# Reading side-chain edits in a minibinder against a Sphingopyxis fasciclin domain protein

A phenylalanine on a beta strand, with valines nearby, was the landmark of this site on the target, a fasciclin domain-containing protein from an unclassified Sphingopyxis. The binder was a helical minibinder of 90 residues. All structures and binding effects here were model predictions, so experiments might show something different.

Target sequence: MTRVKRFATPFLATALFGMTLLPGAAIGQEAQPQVTTSEVGGATLYSNWNIVQNATKSPLHKTLIKAISSAGLVEELSAPGPFTLFAPTDKAFAAIPKMSGWLMNPANSAALVEVLNFHVVPGRLTAADLYKRIKAGGGSAVLTTVAGEDLKLTEVQGNIKIEGTQGSVGFVTETDVEQSNGMIHVINGVLMPTMG

Starting binder: MNFMQVFFKLNGLFNVAMFLAEHLADHKDEAPYDFADRLLDELDRQIEDTMNMADITDEERREVKEYIDGKMEELIATLEEKIAEVLAAQ

Every edit was made in the binder, and each mutant was compared with the parent sequence, meaning the best design up to that point.

## p.Phe3Asp + p.Asn15Tyr

On helix 1, Phe3 grazed target Lys98, and Asn15 hydrogen-bonded to the backbone of target Val169. The predicted effect of the pair on binding was strongly unfavorable. The mutant could not be placed reliably on the target. Tyrosine may have been too large to reproduce asparagine's hydrogen bond, though Asp3 could have contributed.

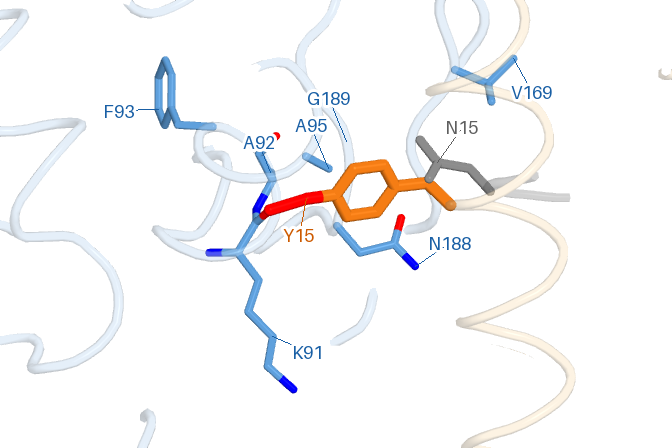
The p.Asn15Tyr edit near target Val169, Asn188 and Gly189, with the old side chain gray, the new one orange and target residues blue. Here and below, any dashes link polar atoms that lie close in one sampled model; only those that persist from model to model count as bonds in the text.

## p.Met4Phe + p.Gly12Trp

Also on helix 1, Met4 rested against target Met99, while Gly12 lightly touched target Gly167 and Val169. In the parent sequence, these edits seemed highly unfavorable to modelled binding. No convincing complex emerged. Glycine lets a helix approach a surface closely, so tryptophan plausibly lacked room, but its effect was not separated from that of Phe4.

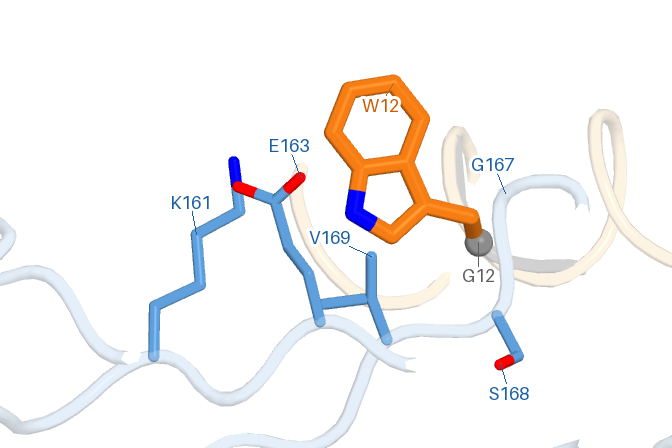
The p.Gly12Trp edit, laid onto the parent's pose, beside target Gly167, Ser168 and Val169.

## p.Glu63His

Glu63, on helix 3, lay against target Lys98 and formed a salt bridge with it. In the p.Glu63His mutant, the computed interaction was weakened. His63 only brushed the lysine. Histidine is mostly uncharged at neutral pH, so the lost charge pairing was the likely cost.

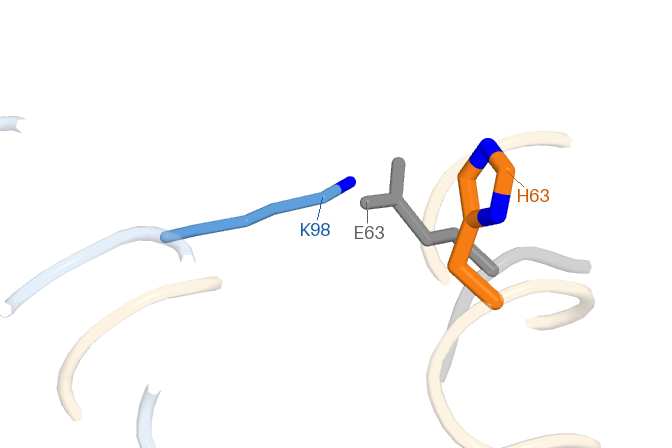
The p.Glu63His edit opposite target Lys98.

## p.Phe8Tyr + p.Gly12Ser

Phe8, on helix 1, contacted target Met99 and Met192, and Gly12 skimmed target Gly167 and Val169. Binding of this mutant was expected to be far weaker than that of the parent sequence. Its position on the target was uncertain. Each edit added a hydroxyl group, and either could have crowded the interface or buried a polar atom without a partner.

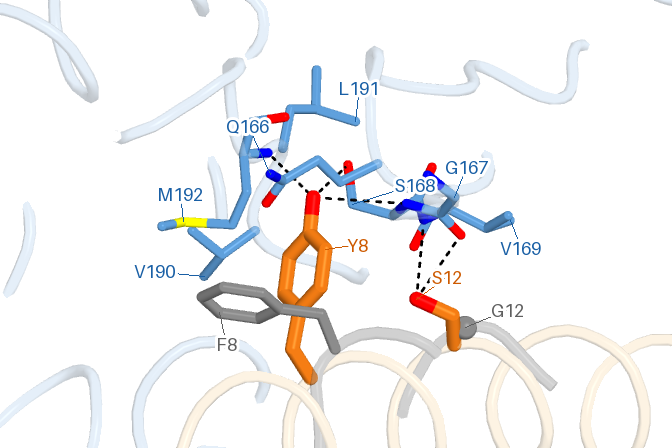
The p.Phe8Tyr + p.Gly12Ser edits near target Gly167, Val169 and Met192.

## p.Lys9Asn + p.Asn15Asp + p.Glu63Leu

Lys9, on helix 1, made glancing contact with target Gln166 and Gly167. Asn15 bonded to the target's Val169 backbone, and Glu63 paired with its Lys98. Going by the prediction, these edits made the binder far inferior to the parent sequence. There was no dependable structure to inspect. Leucine cannot form a salt bridge, and charged aspartate lacks asparagine's side-chain hydrogen-bond donor, so both were reasonable suspects.

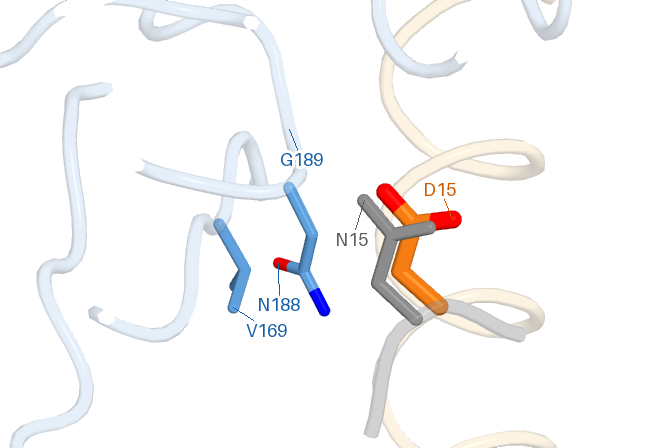
The p.Asn15Asp edit beside target Val169, Asn188 and Gly189.

## p.Phe8Thr

The ring of Phe8 sat against target Met99 and Met192. The threonine mutant was classified by prediction as strongly affinity-enhancing and became the parent sequence. Thr8 kept the contact with target Met192 and traded Met99 for Gln166 and Ser168. A short side chain with both a methyl and a hydroxyl probably suited this partly polar patch, and may have let the helix settle closer.

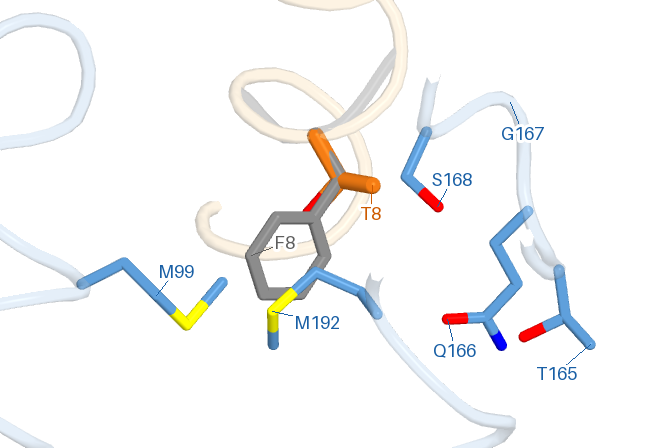
The p.Phe8Thr edit, with the old binder laid onto the new pose, among target Met99, Gln166, Ser168 and Met192.

## p.Thr8Gln + p.Glu80Val

Thr8 nestled against target Gln166, Ser168 and Met192, whereas Glu80, on helix 3, had no consistent target partner. The computed effect on binding was very unfavorable. No trustworthy bound arrangement was found. Long, flexible glutamine may have fitted poorly where threonine sat, although valine's low helix propensity could also have mattered.

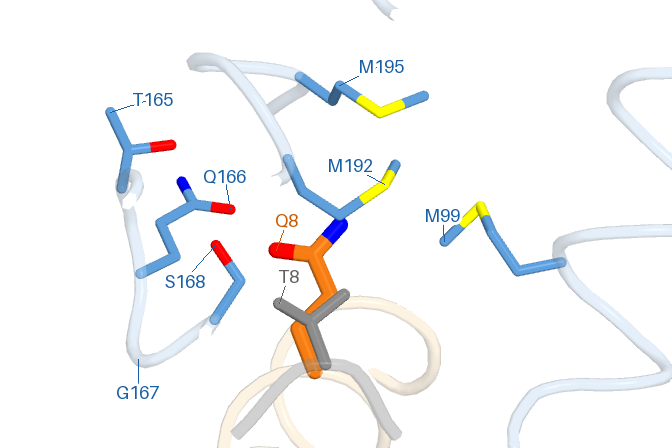
The p.Thr8Gln edit near target Gln166, Ser168 and Met192.

## p.Asn11Ile + p.Met72Gln

Asn11, on helix 1, leaned on target Ile96, and Met72, on helix 3, made no lasting target contact. Placed in the parent sequence, the pair appeared severely unfavorable to predicted binding. The mutant had no well-defined placement. Branched isoleucine might have fitted badly against the target loop, or Gln72 might have disturbed the binder's own packing.

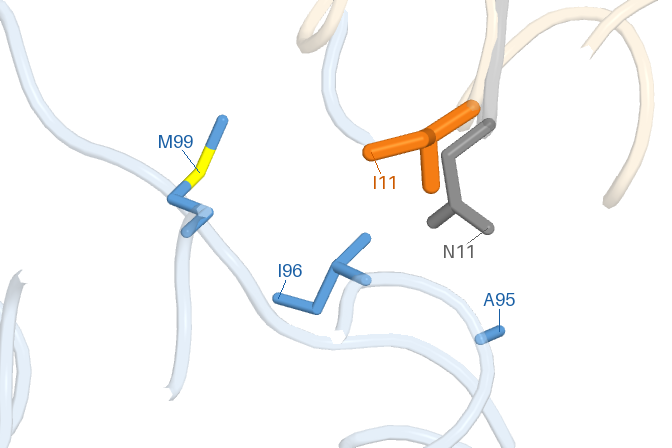
The p.Asn11Ile edit beside target Ala95, Ile96 and Met99.

## p.Asp41His

Asp41 sat on helix 2 without a stable target contact. In this mutant, the modelled interaction was preserved, and the parent sequence stayed as it was. His41 found no regular partner either, which probably explained the indifference.

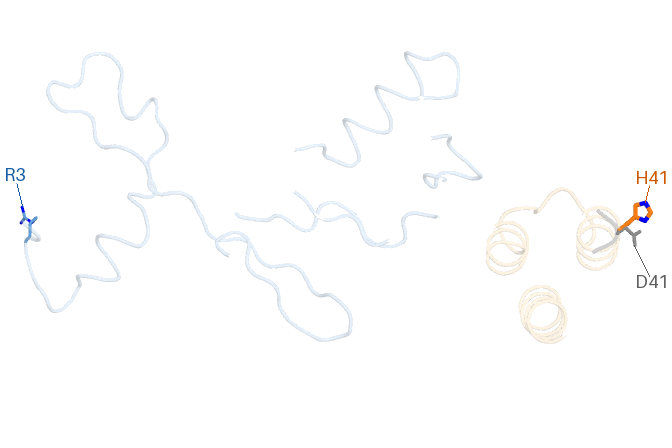
The p.Asp41His edit, shown with target Arg3.

## p.Phe19His + p.Lys71Arg

Phe19, on helix 1, lay against target Val156, Gln157, Asn159 and Phe171, while Lys71, on helix 3, just reached target Ala95. This mutant was expected to bind more strongly than the parent sequence, and both edits were carried forward.

His19 retained contact with target Val156, Asn159 and Phe171 and added a hydrogen bond to the Val156 backbone. One helical turn along, binder His23 gained contact with target Gln157 and a hydrogen bond to target Asn159. Arg71 remained marginal. Histidine, a flat ring that can also hydrogen-bond, looked the likelier contributor, but neither edit was tested alone.

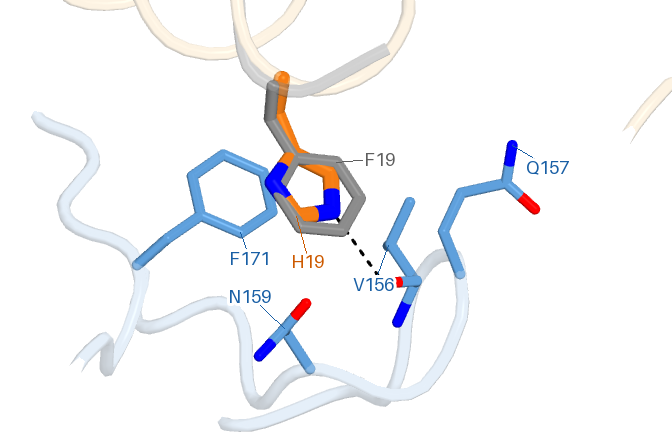
The p.Phe19His edit among target Val156, Gln157, Asn159 and Phe171.

## p.Phe3Trp + p.Gln5Ile + p.Tyr67Gln

On helix 1, Phe3 by now rested on target Lys98, and Gln5 grazed target Gln166. Tyr67, on helix 3, hydrogen-bonded to the backbone of target Ala95. In predicted binding, the edits left the binder about on par with the parent sequence, and they were not kept.

Trp3 spread over target Lys98, Met99 and Trp102, Ile5 met target Gln166, and Gln67 preserved the backbone bond. However, binder Met4 lost target Lys98, and binder Thr8 lost target Gln166, so gains and losses may have cancelled.

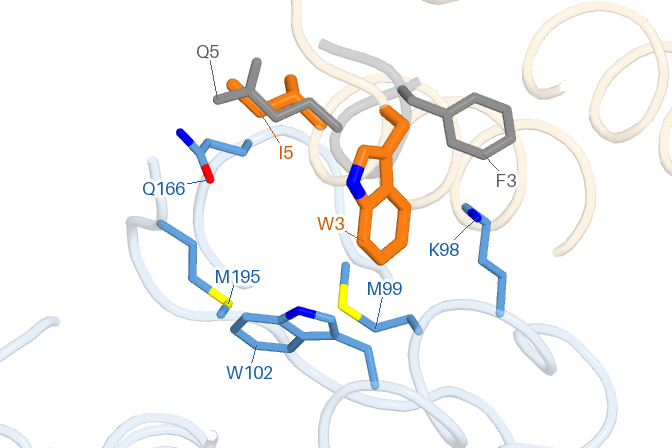
The p.Phe3Trp + p.Gln5Ile edits near target Lys98, Met99, Trp102 and Gln166.

## p.His19Leu + p.Asp26Leu

His19 bonded to the target's Val156 backbone and also touched its Asn159 and Phe171, while Asp26, late in helix 1, brushed target Gln157. The mutant was classed as sharply affinity-reducing in the prediction. No credible binding geometry resulted. The missing hydrogen bond seemed an incomplete explanation, since Phe19 had also lacked it. Losing a flat ring may have mattered, as may adding Leu26.

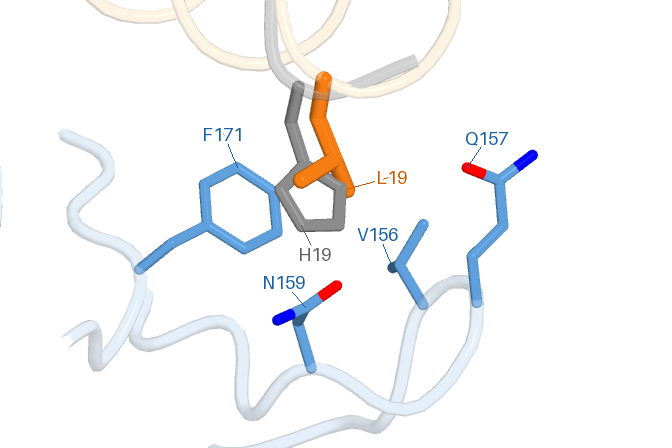
The p.His19Leu edit facing target Val156, Asn159 and Phe171.

## p.Val16Phe

Val16, on helix 1, was tucked against target Val169 and Phe171. The modelled effect of phenylalanine on binding was heavily unfavorable. Phe16 kept target Phe171 but left Val169 for Val156 and Lys161. Elsewhere, binder Asn15 gained packing against target Val169, and binder Met4 lost target Lys98. The larger ring probably could not fit valine's niche and nudged the helix, a cost its new contacts did not repay.

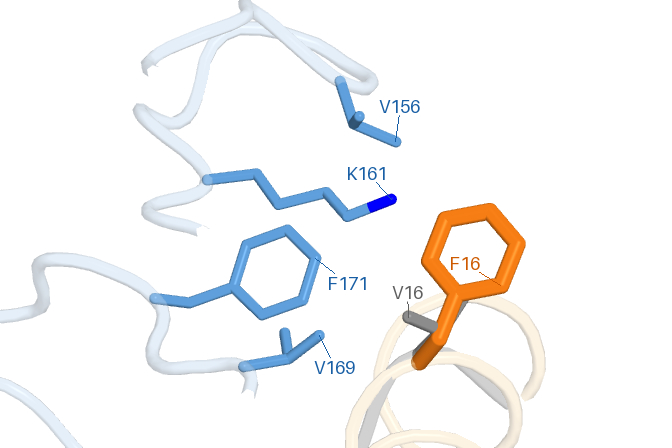
The p.Val16Phe edit among target Val156, Lys161, Val169 and Phe171.

## p.Phe3Leu + p.Phe7Tyr + p.Tyr67Trp

Phe3 and Phe7, on helix 1, both lay against target Lys98, and Tyr67 bonded to the target's Ala95 backbone. Together, the edits seemed favorable to computed binding, and this mutant became the parent sequence.

Leu3 had no persistent target contact, Tyr7 reached target Met99 as well as Lys98, and Trp67 kept the backbone bond. Broader packing by Tyr7 or a better fit of Trp67 might have helped, but no edit was isolated. Binder Asn15 again gained packing against target Val169 while binder Met4 lost target Lys98. Those shifts had also accompanied p.Val16Phe, so they alone did not explain the gain.

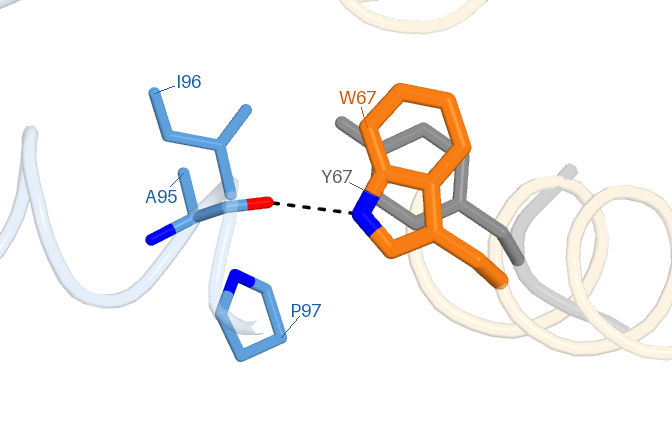
The p.Tyr67Trp edit beside target Ala95, Ile96 and Pro97.

## p.Asp26Glu

Asp26 made only faint contact with target Gln157. In the glutamate mutant, the predicted interaction was essentially preserved, and the edit was not retained. Glu26 touched the same residue just as lightly, suggesting that extra reach with the same charge mattered little at this edge.

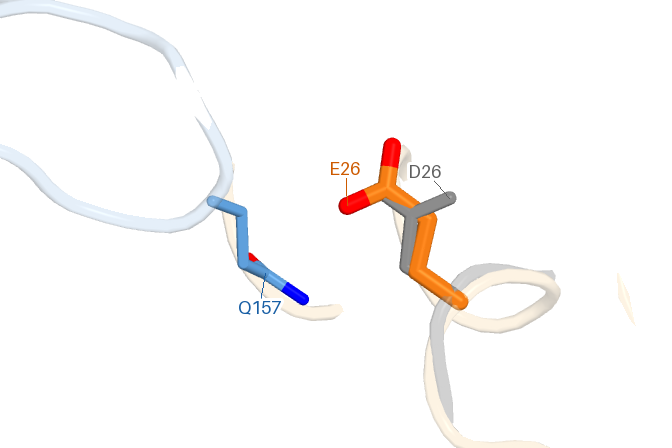
The p.Asp26Glu edit next to target Gln157.

## The best design and what this target wanted

The best design carried p.Phe3Leu + p.Phe7Tyr + p.Phe8Thr + p.Phe19His + p.Tyr67Trp + p.Lys71Arg. Its predicted binding was far better than that of the starting binder, and its interface was modelled with confidence.

Final binder: MNLMQVYTKLNGLFNVAMHLAEHLADHKDEAPYDFADRLLDELDRQIEDTMNMADITDEERREVKEWIDGRMEELIATLEEKIAEVLAAQ

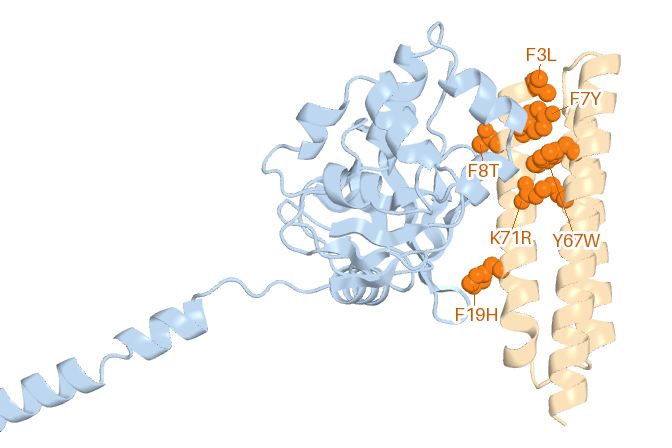
The whole final complex, with the target pale blue, the binder pale orange and side chains that differ from the start as orange spheres.

The predictions favored an interface carried by helix 1, with compact side chains at its center. The clearest evidence was for threonine at binder position 8, against target Gln166, Ser168 and Met192, and for valine at position 16, against target Val169 and Phe171. Combined edits also supported keeping Gly12 small, Asn11 against target Ile96, and Asn15 bonded to the target's Val169 backbone.

Toward one end, the favored design used hydrogen-bonding rings, with binder His19, His23 and His27 engaging the target stretch from Val156 to Asn159. At the other, the largely hydrophobic side chains of binder Met4 and Tyr7 covered target Lys98, Met99 and Trp102. Helix 3 supplied an acid at position 63 for target Lys98 and a hydrogen-bond donor at position 67 for the target's Ala95 backbone, a role that tyrosine, glutamine and tryptophan each filled.

The predictions disfavored bulky rings at binder positions 8 and 16 and loss of the acid at 63. Less certainly, they argued against enlarging Gly12, replacing Asn11 or Asn15, or putting leucine at 19. The peripheral edits p.Asp26Glu and p.Asp41His offered no predicted benefit.